# Substitutions in a minibinder against a Photobacterium peptidase S26 protein

The target is a peptidase S26 domain-containing protein from Photobacterium, possibly a single domain of it. Its site combines a hydrophobic helix face with neighbouring strands and loops that offer nonpolar side chains and exposed backbone.

Target sequence: MTITTTSFEGVKTSFFKERIRKPIILGGILVLSISAFCNRYTIIPPTGSVPCISGLVFLLDRHDMNIHEGDLVTFLAKNTQLFANDTVFTKLVVGDAGDEVKVNRNSVSNAGKVWNTDITVAAQVLKMPLDKLSRTERIKENHLFAIGTLPGSYDSRFWGEVNIEEQVVGKTYVLI

Starting minibinder, 73 residues: SRIEEVIREIEETMRKIEEVEDQIIARLEEMQRNPEKFGRPFADEEFVRLSNLLDEYEERLEELQAELEELQA

Predicted structure:
Amino acid sequence: MTITTTSFEGVKTSFFKERIRKPIILGGILVLSISAFCNRYTIIPPTGSVPCISGLVFLLDRHDMNIHEGDLVTFLAKNTQLFANDTVFTKLVVGDAGDEVKVNRNSVSNAGKVWNTDITVAAQVLKMPLDKLSRTERIKENHLFAIGTLPGSYDSRFWGEVNIEEQVVGKTYVLI
Amino acid sequence: SRIEEVIREIEETMRKIEEVEDQIIARLEEMQRNPEKFGRPFADEEFVRLSNLLDEYEERLEELQAELEELQA
């Protein structure tokens, strides 16, 4: 009867482990994958929107600090006239280290790329003369020049460059 | 007298400036509670209206102060 007892116990144990082990391993892989995703990424839904940039849903990569002209950046605002420190903004990078960004009344340009904007209302509200705001700015090392592309945006044109090390939360992407 | 009238107008204009400043502060606080608005404050019609109104009162105040200075010369 030793063979029957060993075979029954061995078969039952083996069958139970195979039947249960695969779901547990798959469940464990799923949990680890979700945890790794949430540790790195944030999904910004329409209700937590980025009002200065076109799009409905955004993906923030909190581990990617390699951000250049043409990318979206999410950062903590510092020393703005209108809003508290650590206000979260997401803006378009139009210049990075070494770039010469030109700001005029109705445009921002860098290396032949032009973004049509209008700062007339903002200049009036902020009491900043247009000749003070109209400038060419060479972007410092470890800094970004970030703007909103929707009307009425409050951005680097008015409060200056974004420091990557001190302010940037991460690189951001439009999902929808 | 004209001097007394100008002084009264200065005081009234200063009260209006304070009231509009309080409204601007309240509007900025309201916008901070709404992420859609604080990224684009210059697209907010009420904020822009209050700012323009403040500018009108401040300009009026400067005109009155200049008139008072001339009347007292």

All structures and outcomes here are computed predictions, and binding has not been measured.

The binder initially docks mainly through the loop between its helices. Its Phe42 lies among target Leu82, Ala122, Val125, Leu126, Gly152 and Tyr154, while its Gly39, Arg40 and Phe42 hydrogen-bond to the target backbone at Tyr154, Pro151 and Gly152, respectively. Each design is built from and compared with the best so far, called the reference. Substitutions always refer to the binder.

## Design 1: R40K and F42Y

R40K with F42Y is predicted to impair binding severely. Originally, binder Arg40 rests against target Pro51, Cys52, Leu150 and Gly152, and binder Phe42 fills a hydrophobic pocket. The variant cannot be placed reliably. Burying a tyrosine hydroxyl may be costly, although the lysine could also contribute.

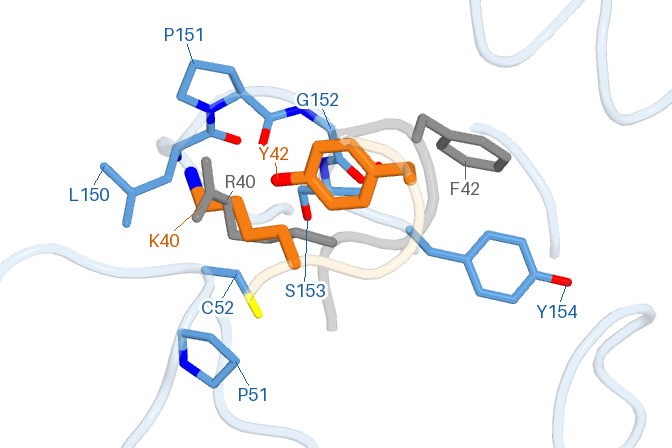
F42Y and R40K overlaid on the reference pose, with old side chains gray, new ones orange and target residues, including Pro51, Gly152 and Tyr154, blue. In every panel, a dashed line is a polar contact in that particular model; the description keeps to bonds found in a majority of the models.

## Design 2: P41N and F42W

For P41N with F42W, predicted binding is much lower. Binder Pro41 normally touches target Leu82, Phe83 and Tyr154, but no dependable complex now emerges. Asparagine gives up proline's rigidity and nonpolar surface, and tryptophan may be too large for the pocket.

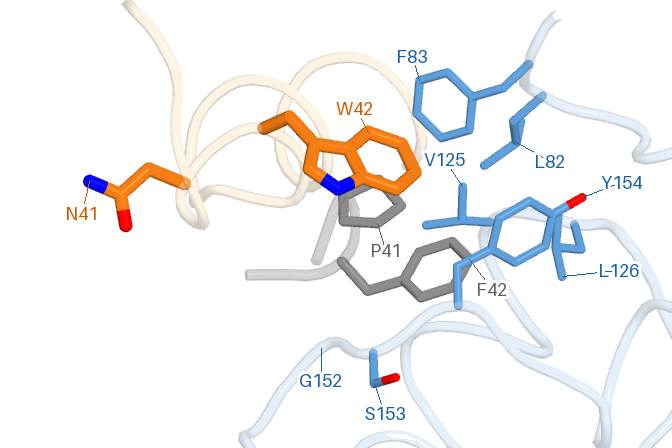
F42W and P41N overlaid on the reference pose near target Leu82, Phe83 and Tyr154.

## Design 3: P41W and F42V

In the model, P41W with F42V lowers affinity sharply. The binder's position becomes uncertain even though both residues remain hydrophobic. Shape probably matters, since valine cannot reach as far toward target Ala122 and Leu126 as phenylalanine, and tryptophan cannot constrain the loop like proline.

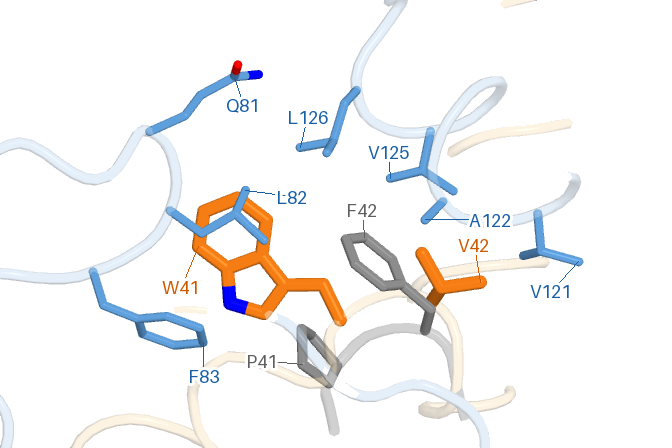
F42V and P41W overlaid on the reference pose near target Leu82, Ala122 and Val125.

## Design 4: R27K, L28F and G39D

Carrying R27K, L28F and G39D, the design is expected to bind about as well as the reference, which is retained. Binder Leu28 only grazes the target, whereas Phe28 lies against target Leu82, Val125 and Leu126. Binder Asp39 meets target Pro51 but loses glycine's backbone bond, and position 27 makes no lasting contact. The salt bridge to target Lys127 passes from binder Asp55 to Glu21. Gains and losses may cancel.

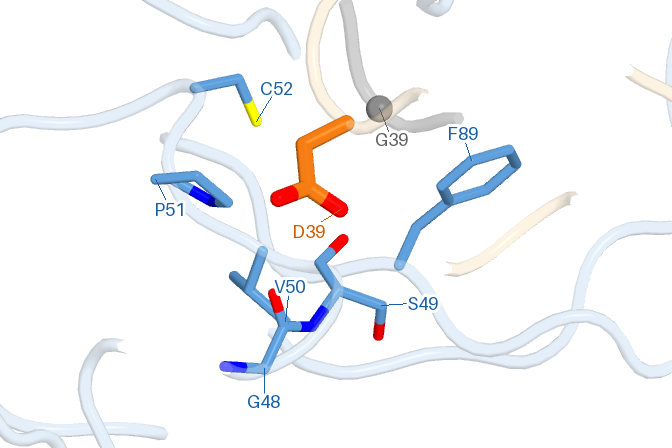
G39D beside target Ser49, Pro51, Cys52 and Phe89.

## Design 5: G39D and F47A

G39D with F47A is predicted to bind more tightly than the reference. Binder Asp39 again trades the bond to target Tyr154 for contact with Pro51. Binder Phe47 sits against target Leu82 and Val125, whereas alanine only skims Val121 and Val125. The binder shifts, bringing its Ile24 and Leu28 onto target Val125 and hydrogen-bonding its Gln32 to the backbone of target Gln81. Removing the ring may let the first helix settle closer, although neither substitution is tested alone. Both are carried forward.

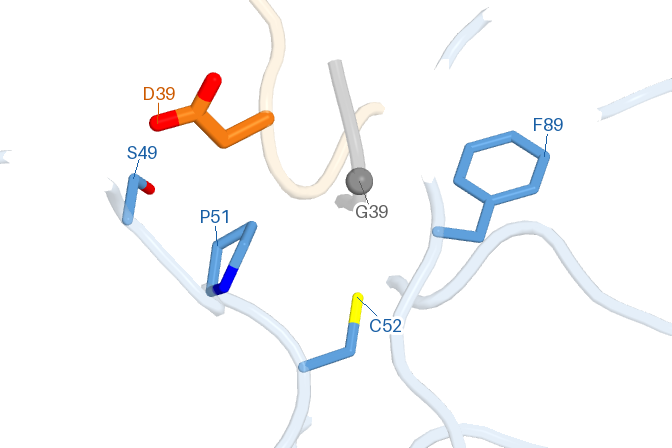
G39D with target Ser49, Pro51, Cys52 and Phe89.

## Design 6: F38K and S51V

F38K and S51V, applied to the new reference, yield a far looser predicted binder. Binder Phe38 scarcely reaches target Phe83, while lysine contacts Phe83 and Thr87 and bonds to the Val88 backbone. Binder Val51 replaces serine's hydrogen bond to target Gln124 with nonpolar contact. The binder moves, and its first helix loses the Ile24 and Leu28 contacts with target Val125 and the bond to target Gln81, which may outweigh the gains.

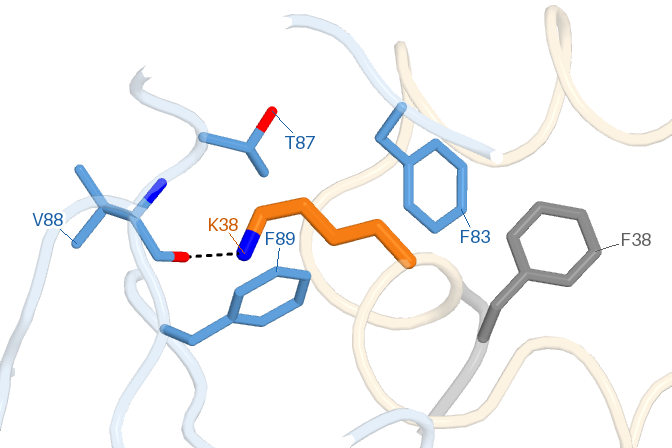
F38K near target Phe83, Thr87 and Val88, with the old binder overlaid on the new pose.

## Design 7: L28F, F38K and S51V

Combining L28F, F38K and S51V impairs predicted binding. Binder Phe28 keeps leucine's contacts with target Leu82 and Val125, and binder Lys38 and Val51 behave as in design 6. The pose again shifts and the bond to target Gln81 disappears. Only L28F separates these two designs, so the larger ring appears to soften the loss.

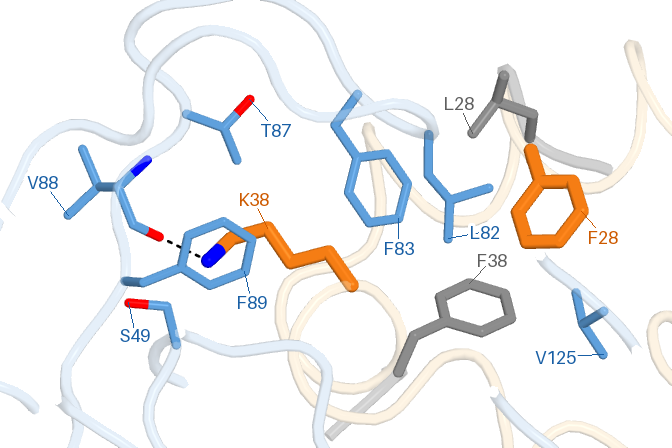
L28F and F38K near target Leu82, Phe83 and Val125, with the old binder overlaid on the new pose.

## Design 8: A43S, L54Y and D55M

For A43S, L54Y and D55M, computed binding is much lower. In the reference, binder Ala43 brushes target Pro151 and Gly152, while binder Leu54 touches target Gln124 and binder Asp55 hydrogen-bonds to it. No reliable arrangement is found afterwards. Losing that bond or adding tyrosine's bulk could be responsible.

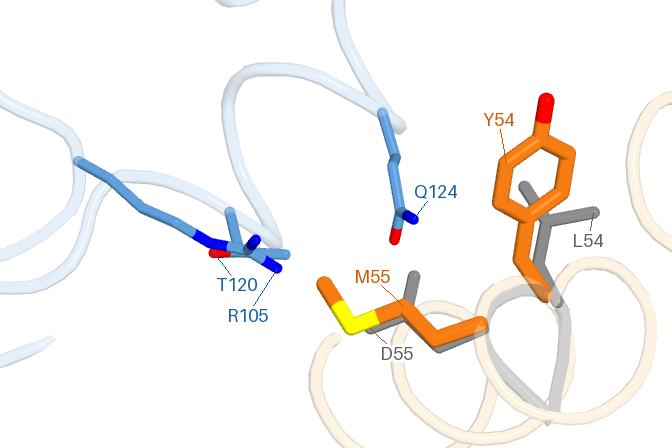
L54Y and D55M overlaid on the reference pose near target Arg105, Thr120 and Gln124.

## Design 9: R40H and F42L

R40H with F42L greatly reduces modelled affinity. Binder Arg40 bonds to the backbone of target Pro51 and Pro151 in the reference, a reach that histidine probably lacks, and leucine would fill less of the pocket than phenylalanine. The variant's docking is too uncertain to confirm either idea.

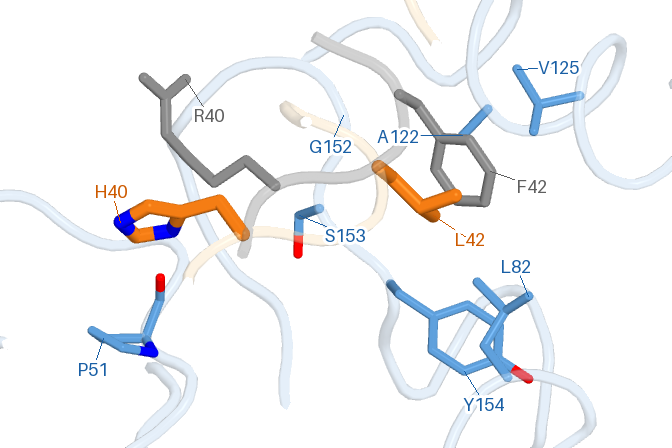
F42L and R40H with target Pro51, Leu82, Val125 and Tyr154.

## Design 10: L28T, D39Y and F42H

Carrying L28T, D39Y and F42H, the design is expected to be a much weaker binder. The reference has binder Leu28 on target Leu82 and Val125 and binder Asp39 on target Pro51; the variant has no well-defined placement. Threonine and histidine bring polar atoms to hydrophobic surfaces, a plausible penalty.

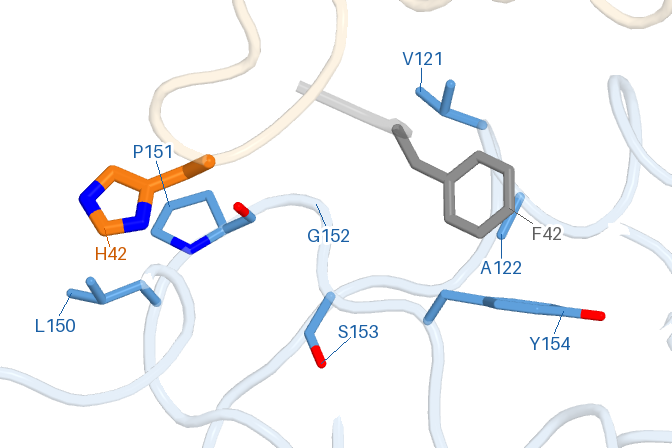
F42H overlaid on the reference pose near target Ala122, Gly152 and Tyr154.

## Design 11: R40F, F42L and S51V

With R40F, F42L and S51V, the predicted complex is far looser than the reference. The binder leaves its site, abandoning the backbone bonds to target Pro51, Pro151 and Gly152. Its Phe40 now meets target Ala36 and Phe37, its Leu42 meets target Ile29 and Ser33, and its Val51 grazes target Ile29. The relocation probably reflects loss of the original anchor.

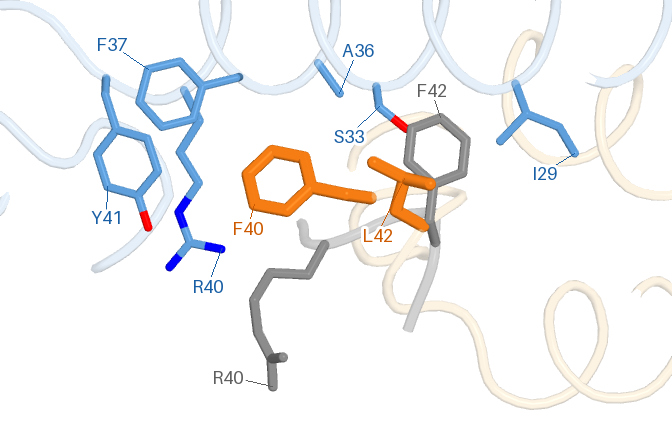
F42L and R40F near target Ile29, Ser33, Ala36 and Phe37, with the old binder overlaid on the new pose.

## Design 12: E21I and F42R

E21I with F42R yields a much looser binder in the prediction. No trustworthy pose remains. Binder Glu21 has only marginal contact with target Lys127 in the reference, so the likelier cause is arginine's charge in the nonpolar pocket.

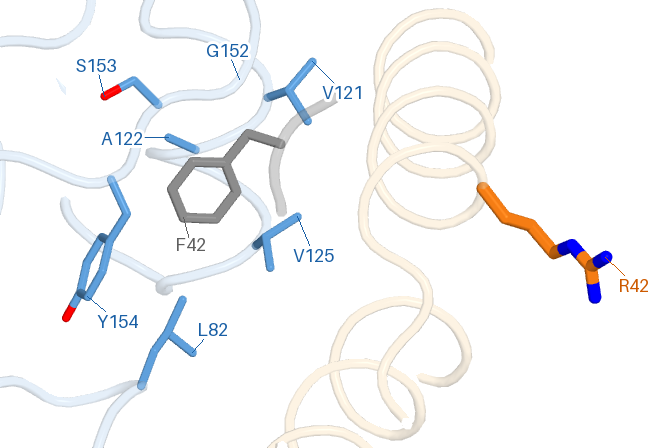
F42R overlaid on the reference pose near target Leu82, Ala122 and Val125.

## Design 13: L28F and D55F

L28F with D55F is predicted to impair binding severely. The reference contacts, binder Leu28 with target Leu82 and Val125 and binder Asp55 with target Gln124, give way to an unresolved interface. Because L28F appears tolerated in designs 4 and 7, suspicion falls on D55F, which replaces a hydrogen-bonding carboxylate with a bulky ring.

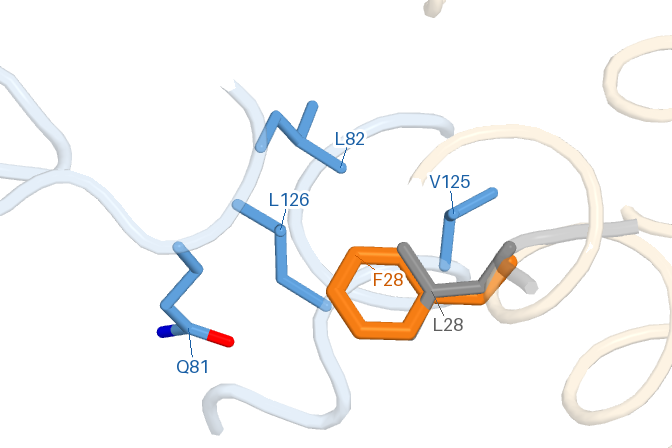
L28F with target Gln81, Leu82, Val125 and Leu126.

## Design 14: F38M, R40K and F42R

For F38M, R40K and F42R, modelled binding is far lower. Binder Phe38 contributes little contact in the reference, but its neighbours Arg40 and Phe42 hold the target's backbone and pocket. The variant does not dock convincingly, consistent with a cost for burying charge, possibly compounded by lysine's more limited hydrogen bonding.

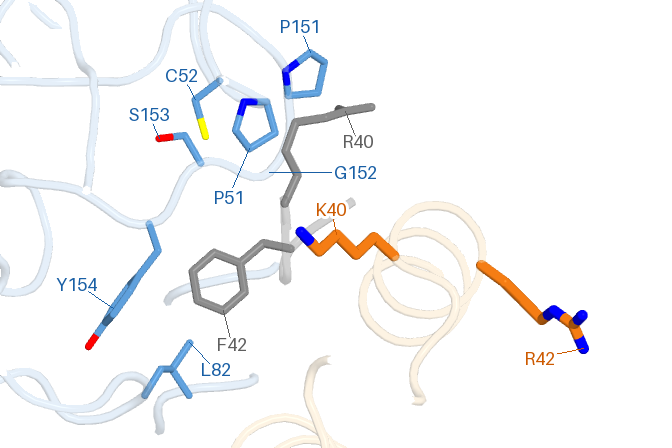
F42R and R40K overlaid on the reference pose near target Pro51, Pro151 and Tyr154.

## Design 15: R27K, L28F and S51V

Together, R27K, L28F and S51V raise predicted affinity. Binder Phe28 keeps leucine's contacts with target Leu82 and Val125 and adds Gln81 and Leu126. Binder Val51 lies against target Val121 and Gln124, although Gln124 loses its hydrogen bonds to binder Ser51 and Asp55 and its contact with binder Leu54. Position 27 still has no persistent partner. Broader hydrophobic coverage plausibly outweighs the losses, and all three substitutions enter the reference.

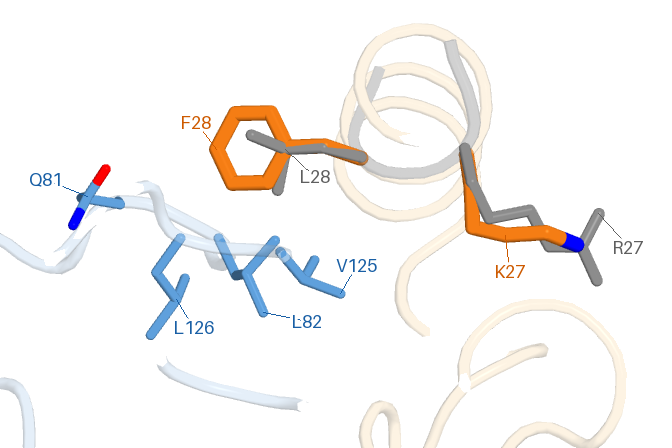
L28F and R27K with target Gln81, Leu82, Val125 and Leu126.

## Design 16: F38K, R40Q and E45P

Carrying F38K, R40Q and E45P, the design is expected to be a stronger binder, and it becomes the reference. Unlike the phenylalanine it replaces, binder Lys38 lies along target Phe83, Thr87 and Phe89 and bonds to the Val88 backbone. Binder Gln40 gives up arginine's contacts with target Pro51 and Gly152 but keeps Cys52, Leu150 and the Pro151 bond. Binder Asp39 gains backbone hydrogen bonds to target Lys91 and Tyr154.

Binder Pro45, like the earlier glutamate, makes no stable contact, but may stiffen the start of the second helix. Here Lys38 arrives without the shift seen in designs 6 and 7, suggesting that its value depends on the surrounding residues.

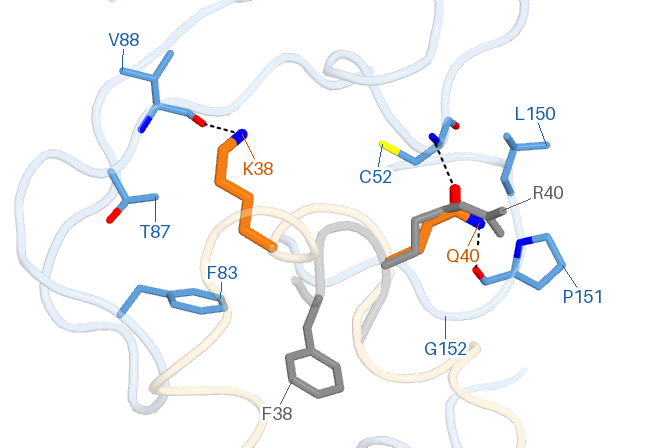
R40Q and F38K with target Cys52, Phe83, Val88 and Pro151.

## Design 17: M31R and F42N

M31R with F42N is predicted to bind far more loosely than the reference. Binder Met31 and Phe42 both cover target Leu82 and Val125, and without them the binder has no settled position. Charged and polar replacements probably suit this greasy surface poorly.

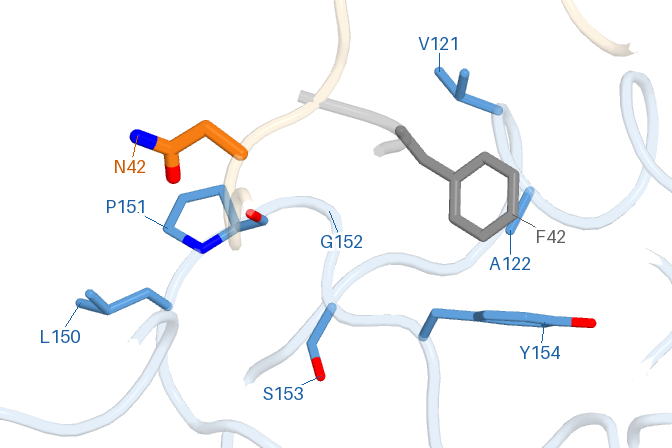
F42N overlaid on the reference pose near target Val121, Ala122 and Tyr154.

## Design 18: I25E, Q40Y and F42L

I25E, Q40Y and F42L yield a much looser computed complex. In the reference, binder Ile25 touches target Lys127 and binder Gln40 bonds to target Pro151; the variant's contacts cannot be assigned. Glutamate could in principle pair with the lysine, but an underfilled pocket or a crowding tyrosine may dominate.

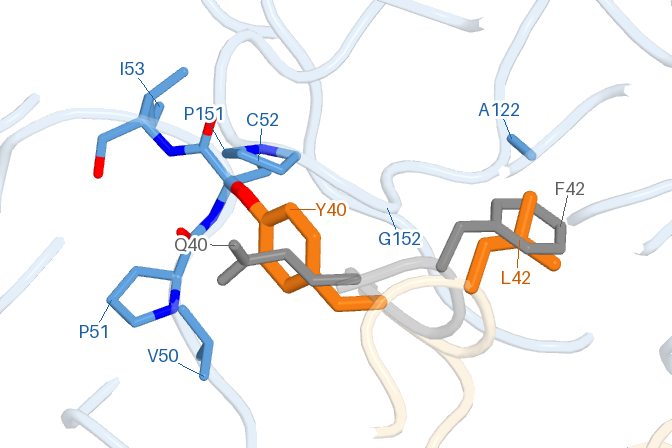
F42L and Q40Y with target Pro51, Cys52, Ala122 and Pro151.

## Final design and the target's preferences

Design 16 is the best overall, with a confidently modelled interface and far better predicted binding than the start. It carries R27K, L28F, F38K, G39D, R40Q, E45P, F47A and S51V.

Final sequence: SRIEEVIREIEETMRKIEEVEDQIIAKFEEMQRNPEKKDQPFADPEAVRLVNLLDEYEERLEELQAELEELQA

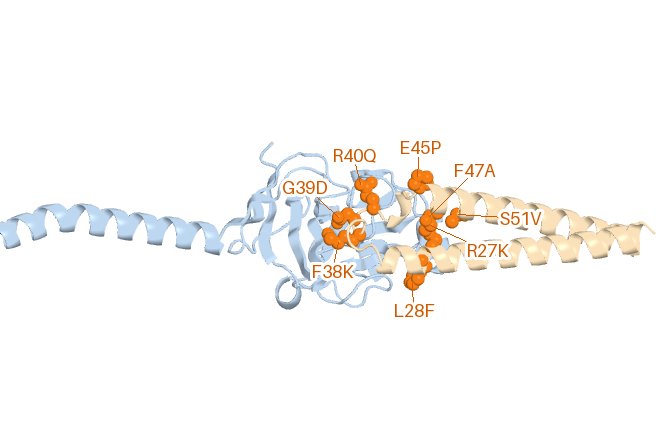
The final complex, with the target pale blue, the binder pale orange and side chains that differ from the start as orange spheres.

The predictions favor phenylalanine at binder position 42, seated between the target's helix and its Leu82 and Tyr154, with binder Pro41 alongside. Every design replacing Phe42, whether with a larger, smaller, polar or charged residue, fares far worse, although each also carries other substitutions.

Around this anchor, they favor a loop that hydrogen-bonds to exposed target backbone, as binder Lys38, Asp39 and Gln40 do together. Arginine also serves at position 40, and Lys38 accompanies a gain only in the final context. On the first helix, hydrophobic Ile24, Phe28 and Met31 cover the target's Leu82 and Val125 patch while binder Gln32 bonds at its edge. A small residue at binder position 47 may make room for that helix, and valine fits at 51 in this arrangement.

The predictions argue against polar or charged groups on the hydrophobic patch, large nonpolar replacements for binder Asp55, and combinations that gain loop contacts while dislodging the first helix.